# Ranked variants of a minibinder against thioredoxin

The target is bacterial thioredoxin: MKNIPLVDDHKNILTLTDKNFSHQTKNKLVLVDFWAEWCAPCRMMAPVLNDVASELSGNSFVGKVNIEQFDALAKTYKVRSIPTLILFKNGKEINRFVGVKNKDFLLREISKA

The starting binder is: SEKEFKKALKKIVKEYEKKKNHSYNPYYLREIIEKYKNGEKKEARKLIKEMLDEFNEGLEFIQ

Co-folded model of the target and the binder:
């Protein structure tokens, strides 16, 4: 639906920037959502990612990169469409998922890492 | 022509985005157009193929 609201992020979600990306993704397992405010499917993902973040424990996190602000990061990881969810383990991309995904899928992929 | 290329690219993007599970990154689309403008037409087509292949998850249009 074109009128999907942008909900606030869960408190545990990492707001990733070009300045903190390396530090926030090292020594962790981070599912990173590349998104933009104008992207309706990205707004569909926001509540899903909030639920994922609320259920994660240990050294696993959800992070978000706004491609309008940090297109250099999107270029570095060759993000061609959004949402794109990239799973980083200890600073290295280990998997990626293009398009809208549900909570159970994402939790399973995180548990396998 | 560049105009025809942009029109064709816009049509492809609109077709794939109407599935409503993603939107194409406008900075990536700009790079495709720049490659075409600079005479790198094979590279522009390669970037389009990569874009479409990633979206189709598990579909193989080229073997």
């Amino acid at each position: 639906m074109k009128n999907i609201p942008l909900v606030d992020d869960h408190k545990n979600i990492l707001t990733l920037t070009d300045k903190n990306f390396s530090h926030q993704t090292k020594n962790k397992l981070v599912l990173v959502d590349f998104w933009a405010e104008w992207c309706a499917p990205c707004r569909m993902m926001a509540p899903v990612l909030n639920d994922v973040a609320s259920e994660l424990s240990g050294n696993s996190f959800v992070g978000k990169v706004n491609i309008e602000q940090f297109d250099a990061l999107a270029k570095t990881y060759k993000v061609r469409s959004i949402p794109t969810l990239i799973l980083f383990k200890n600073g290295k991309e280990i998997n990626r998922f293009v398009g809208v995904k549900n909570k159970d899928f994402l939790l399973r992929e995180i548990s396998k890492a | 022509s560049e105009k025809e290329f942009k029109k064709a690219l816009k049509k492809i993007v609109k077709e794939y985005e109407k599935k409503k599970n993603h939107s194409y990154n406008p900075y990536y689309l700009r790079e495709i157009i720049e490659k075409y403008k600079n005479g790198e037409k094979k590279e522009a087509r390669k970037l389009i193929k990569e874009m479409l292949d990633e979206f189709n998850e598990g579909l193989e249009f080229i073997q």

All structures and binding effects here are computed estimates, untested by experiment.

1. The first mutation is E to K at position 50, in the binder's third helix. The starting design has no reliable modeled pose, so the partners of E50 are unknown. Once lysine is introduced, the predicted interaction with the target weakens. The variant cannot be placed reliably either, leaving no contacts to explain the loss. The starting design remains the reference, the best design so far.

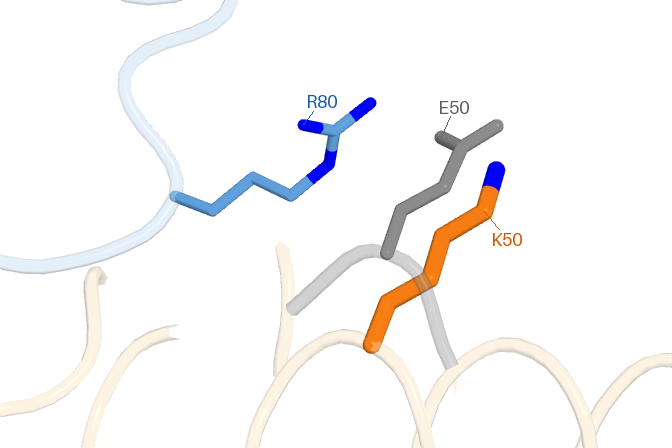
E to K at position 50 is shown with the old side chain in gray, the new one in orange and target R80 in blue. These views use one predicted model apiece and draw its polar contacts as dashes; a bond that most other predictions lack is treated as absent in the text.

2. Next comes N to H at position 25, a binder loop residue whose contacts are likewise undefined. Incorporating histidine is predicted to reduce affinity. The pose stays uncertain, so the cause is unclear, and N25 is kept.

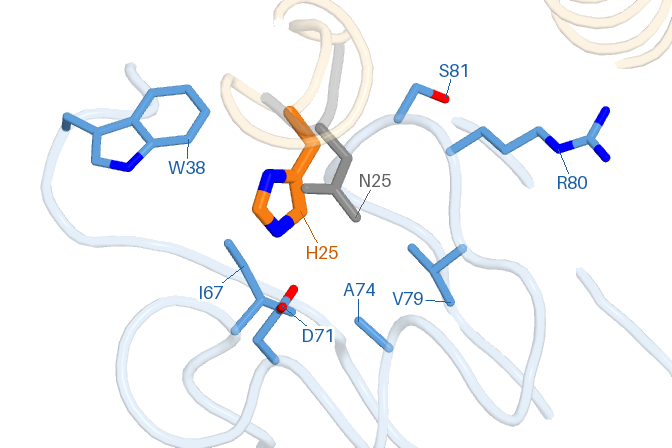
N to H at position 25 is shown with target W38, I67, D71, A74, V79, R80 and S81.

3. This step makes E to I at position 57, another loop residue with no assignable partners. Introducing isoleucine is expected to lower binding to the target. No dependable pose emerges to show why, and the reference is unchanged.

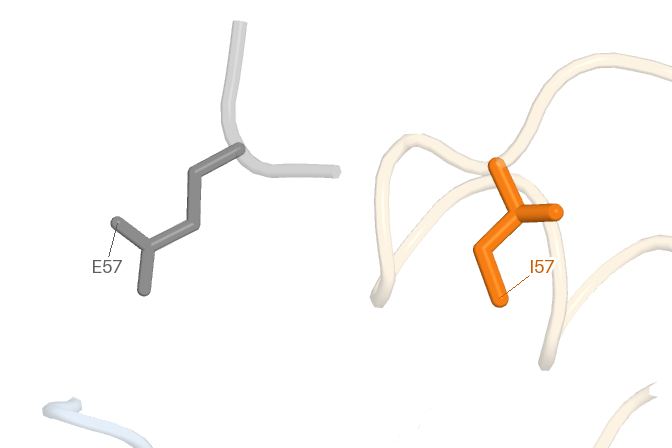
E to I at position 57 is shown with the old binder overlaid on the new pose and no target residue near enough to draw.

4. The mutation is Y to F at position 24, removing the hydroxyl from a loop tyrosine whose contacts are unknown. With this change, predicted binding is greatly improved. The binder now takes a defined pose, with F24 grazing target W38, R80 and S81. Such light contact hardly explains the gain, though a less polar ring may help the loop settle. This variant becomes the reference.

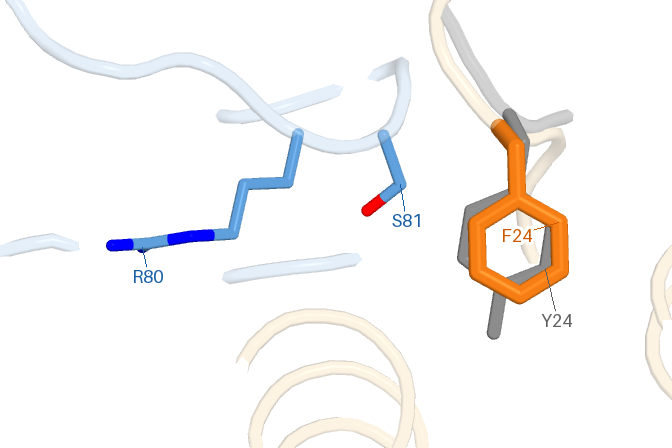
Y to F at position 24 is shown with target R80 and S81.

5. G to L at position 58 replaces a loop glycine that brushes target V98 and K101. The variant's modeled grip on the target loosens sharply, and its pose becomes uncertain. Leucine may be too bulky here, or the loop may need a backbone shape that glycine adopts more easily. G58 stays.

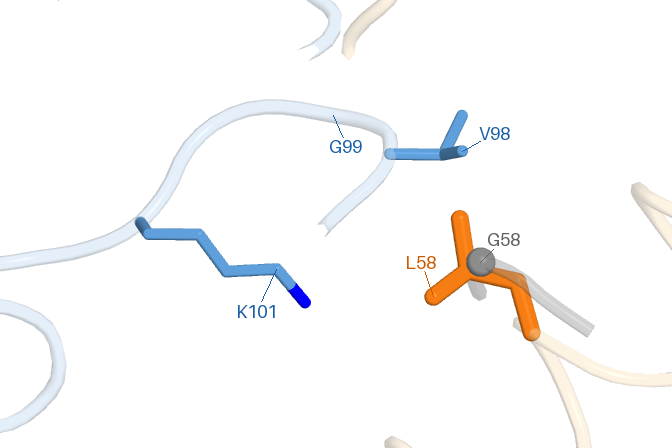
G to L at position 58 is shown with target V98, G99 and K101.

6. K to M at position 20 alters a residue of the binder's first helix that lightly touches target P41. Should this mutation be made, recognition of the target is predicted to deteriorate. M20 makes no lasting target contact, but losing so faint a touch is a weak explanation. The mutation is dropped.

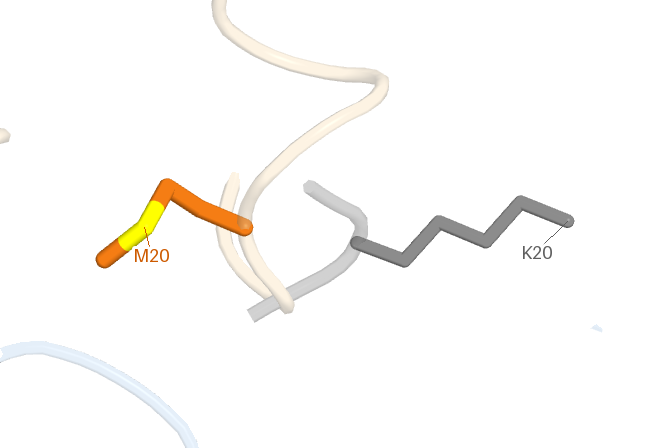
K to M at position 20 is shown with the old binder overlaid on the new pose and no target residue within drawing range.

7. E to R at position 54 reverses a charge in the binder's third helix, where the glutamate forms salt bridges with target R80 and R96 and rests against V98. Once arginine is introduced, the computed interaction weakens greatly. The binder no longer has a trustworthy pose, probably because attraction to the target's arginines has become repulsion. E54 is retained.

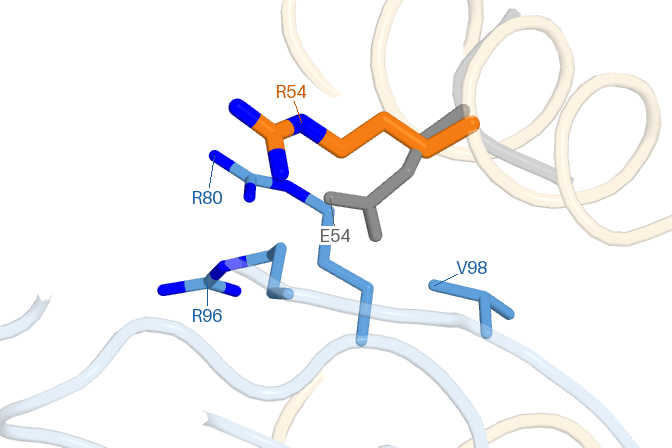
E to R at position 54 is shown with target R80, R96 and V98.

8. H to L at position 22 changes a loop residue lying against target V98 and G99. Incorporating leucine is predicted to boost affinity. L22 keeps the contact with V98 and also meets target S81. A nonpolar side chain plausibly suits the surface around the valine, since it has no polar atoms to strip of water. The reference now carries L22 and F24.

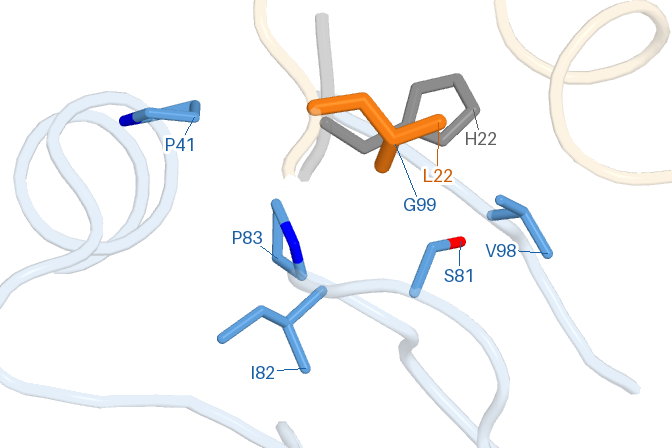
H to L at position 22 is shown with target P41, S81, I82, P83, V98 and G99.

9. E to Y at position 50 replaces a glutamate that, in the reference, forms a salt bridge with target R80. Introducing tyrosine is expected to lower binding substantially. Y50 leans on R80 without pairing with its charge. Binder F24 gains contact with target S81 and binder E54 gains a salt bridge to target R96, while binder L22 and F61 lose their packing against target V98 and F105, respectively. The missing charge is a likely cause, and E50 stays.

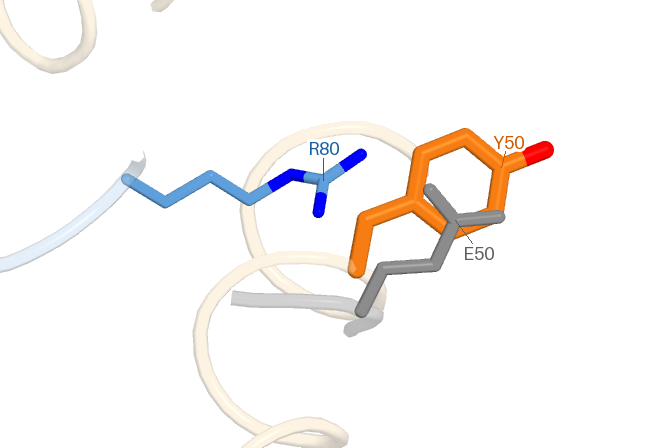
E to Y at position 50 is shown with target R80.

10. F to S at position 24 exchanges the ring that skims target W38, R80 and S81 for a small polar group. If this mutation were made, modeled binding would be compromised. S24 skims the same residues, and the differences lie elsewhere. Binder S23 gains packing against target C39, as do binder E50 and E54 against target R80. However, binder Y28 loses its hydrogen bond to R80, and binder L22 and F61 part from target V98 and F105. Since both tyrosine and serine trail phenylalanine, a fully nonpolar side chain may position the loop best. F24 is kept.

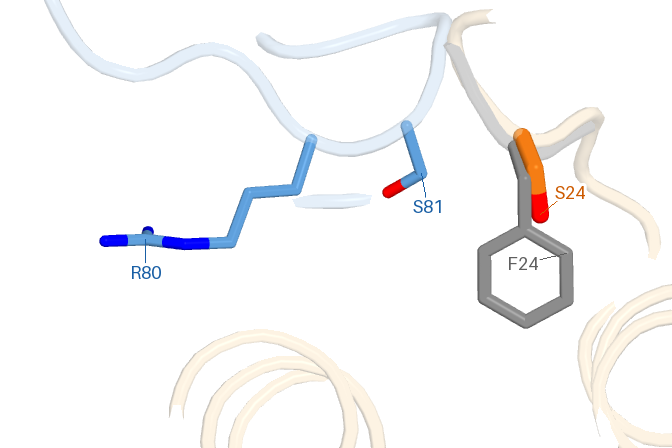
F to S at position 24 is shown with target R80 and S81.

11. E to I at position 50 puts a branched, nonpolar residue in place of the glutamate paired with target R80. The variant's predicted grip loosens. I50 sits against R80, but binder Y28 loses its hydrogen bond to that arginine and binder M51 its packing there. Binder F61 also leaves target F105. Nonpolar contact apparently cannot replace the charge pair, so the reference stands.

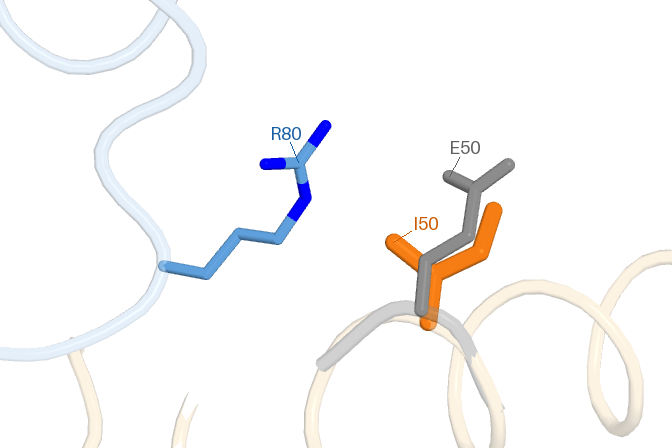
E to I at position 50 is shown with target R80.

12. E to S at position 50 swaps the same partner of target R80 for a short, polar residue. Should serine be introduced, recognition of the target is expected to deteriorate severely. S50 scarcely reaches R80, and binder Y27 loses its hydrogen bond to target E68. New packing of binder N21 on target V100 and a salt bridge from binder E54 to target R96 do not compensate. Polarity without charge or reach seems insufficient, and E50 remains.

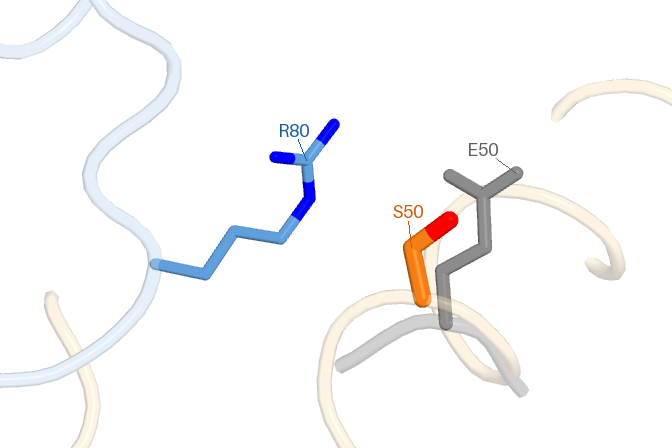
E to S at position 50 is shown with target R80.

13. S to I at position 23 enlarges a loop residue that rests on target W38 and shares a backbone hydrogen bond with target I82. Once isoleucine is introduced, the predicted interaction strengthens. I23 preserves those contacts and extends to target C39 and P41, while binder L22 gains contact with target P83. The larger side chain probably covers more of this hydrophobic patch without disturbing the backbone pairing. I23 joins the reference.

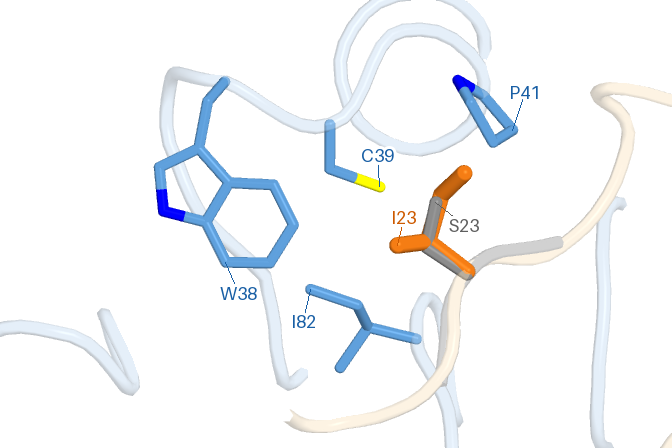
S to I at position 23 is shown with target W38, C39, P41 and I82.

14. K to Y at position 20 replaces a lysine that now lies near the like charge of target K2. With tyrosine in place, computed binding is improved. Y20 has no persistent target contact. Binder F24 gains packing against target S81, while binder L22 loses it against target I82, P83 and V98. Relief of repulsion may contribute, but methionine also removes the charge and fares worse in an earlier reference, so the contacts leave this gain unexplained. Y20 is carried forward.

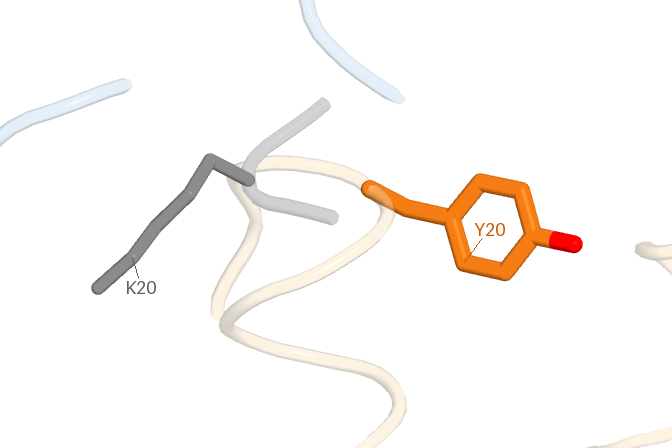
K to Y at position 20 is shown with the old binder overlaid on the new pose and no target residue close enough to appear.

15. N to I at position 21 changes a loop residue in glancing contact with target P41, M44 and V100. The variant's modeled grip on the target loosens. I21 does settle against target M1 and P41, so closer packing is no guarantee of a gain. Asparagine may support a loop shape that branched isoleucine resists. N21 is kept.

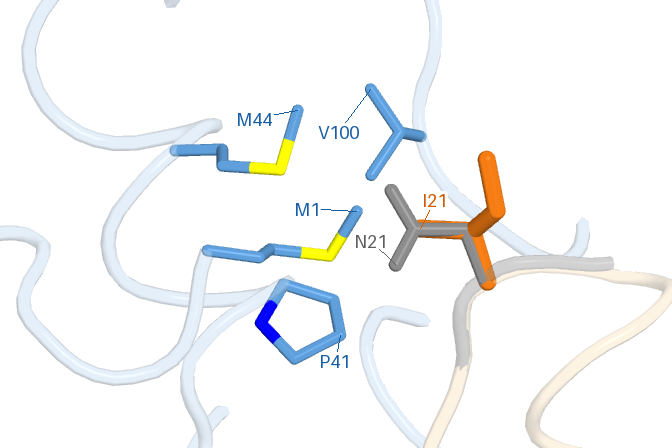
N to I at position 21 is shown with target M1, P41, M44 and V100.

16. E to M at position 50 replaces a glutamate that only grazes target R80 in the current reference. Should methionine be introduced, recognition is predicted to deteriorate. M50 lies against R80, yet the loss suggests that a nearby negative charge helps even without a close salt bridge. The reference is unchanged.

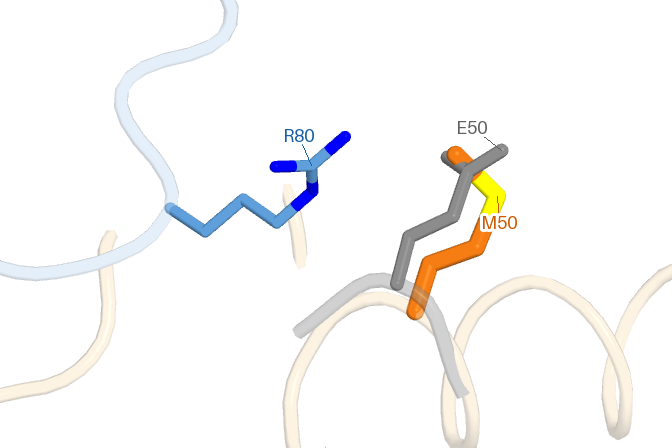
E to M at position 50 is shown with target R80.

The best design overall is the reference from step 14, predicted to bind far better than the start and with a confidently modeled interface. It combines K to Y at position 20, H to L at position 22, S to I at position 23 and Y to F at position 24.

Its sequence is: SEKEFKKALKKIVKEYEKKYNLIFNPYYLREIIEKYKNGEKKEARKLIKEMLDEFNEGLEFIQ

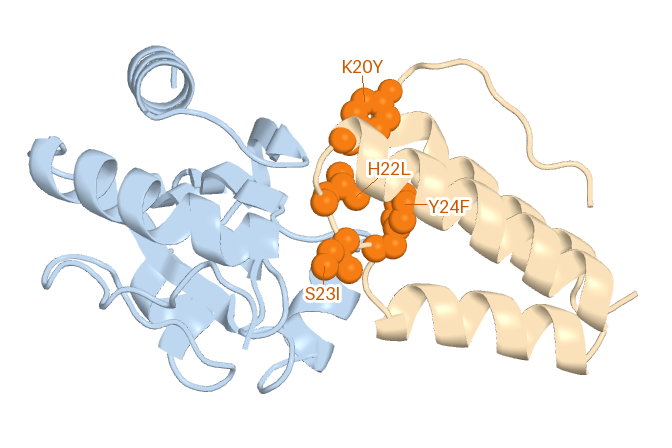
The final complex is shown with the target in pale blue, the binder in pale orange and the side chains that differ from the start as orange spheres.

Against this target, the predictions favor a binder loop that combines nonpolar side chains with backbone hydrogen bonds. Leucine at position 22 meets target S81 and G99, isoleucine at 23 covers target W38, C39 and P41, and phenylalanine at 24 rests on target S81. The backbone of binder I23 pairs with that of target I82, while binder N25 bonds to the backbone of target V79 and R80. In the adjoining helix, binder P26, Y27 and Y28 lie against target W38, D71 and R80, respectively.

The predictions also favor glutamates in the binder's third helix, with E54 bridging target R80 and R96 and E50 near R80. Beside them, binder M51 contacts target R80 and binder F55 contacts target V98. Tyrosine is preferred at binder position 20, although it has no steady partner. The models disfavor neutral or positive replacements at 50, charge reversal at 54, hydroxyl-bearing residues at 24, histidine at 25, isoleucine at 21 or 57, and leucine in place of the glycine at 58.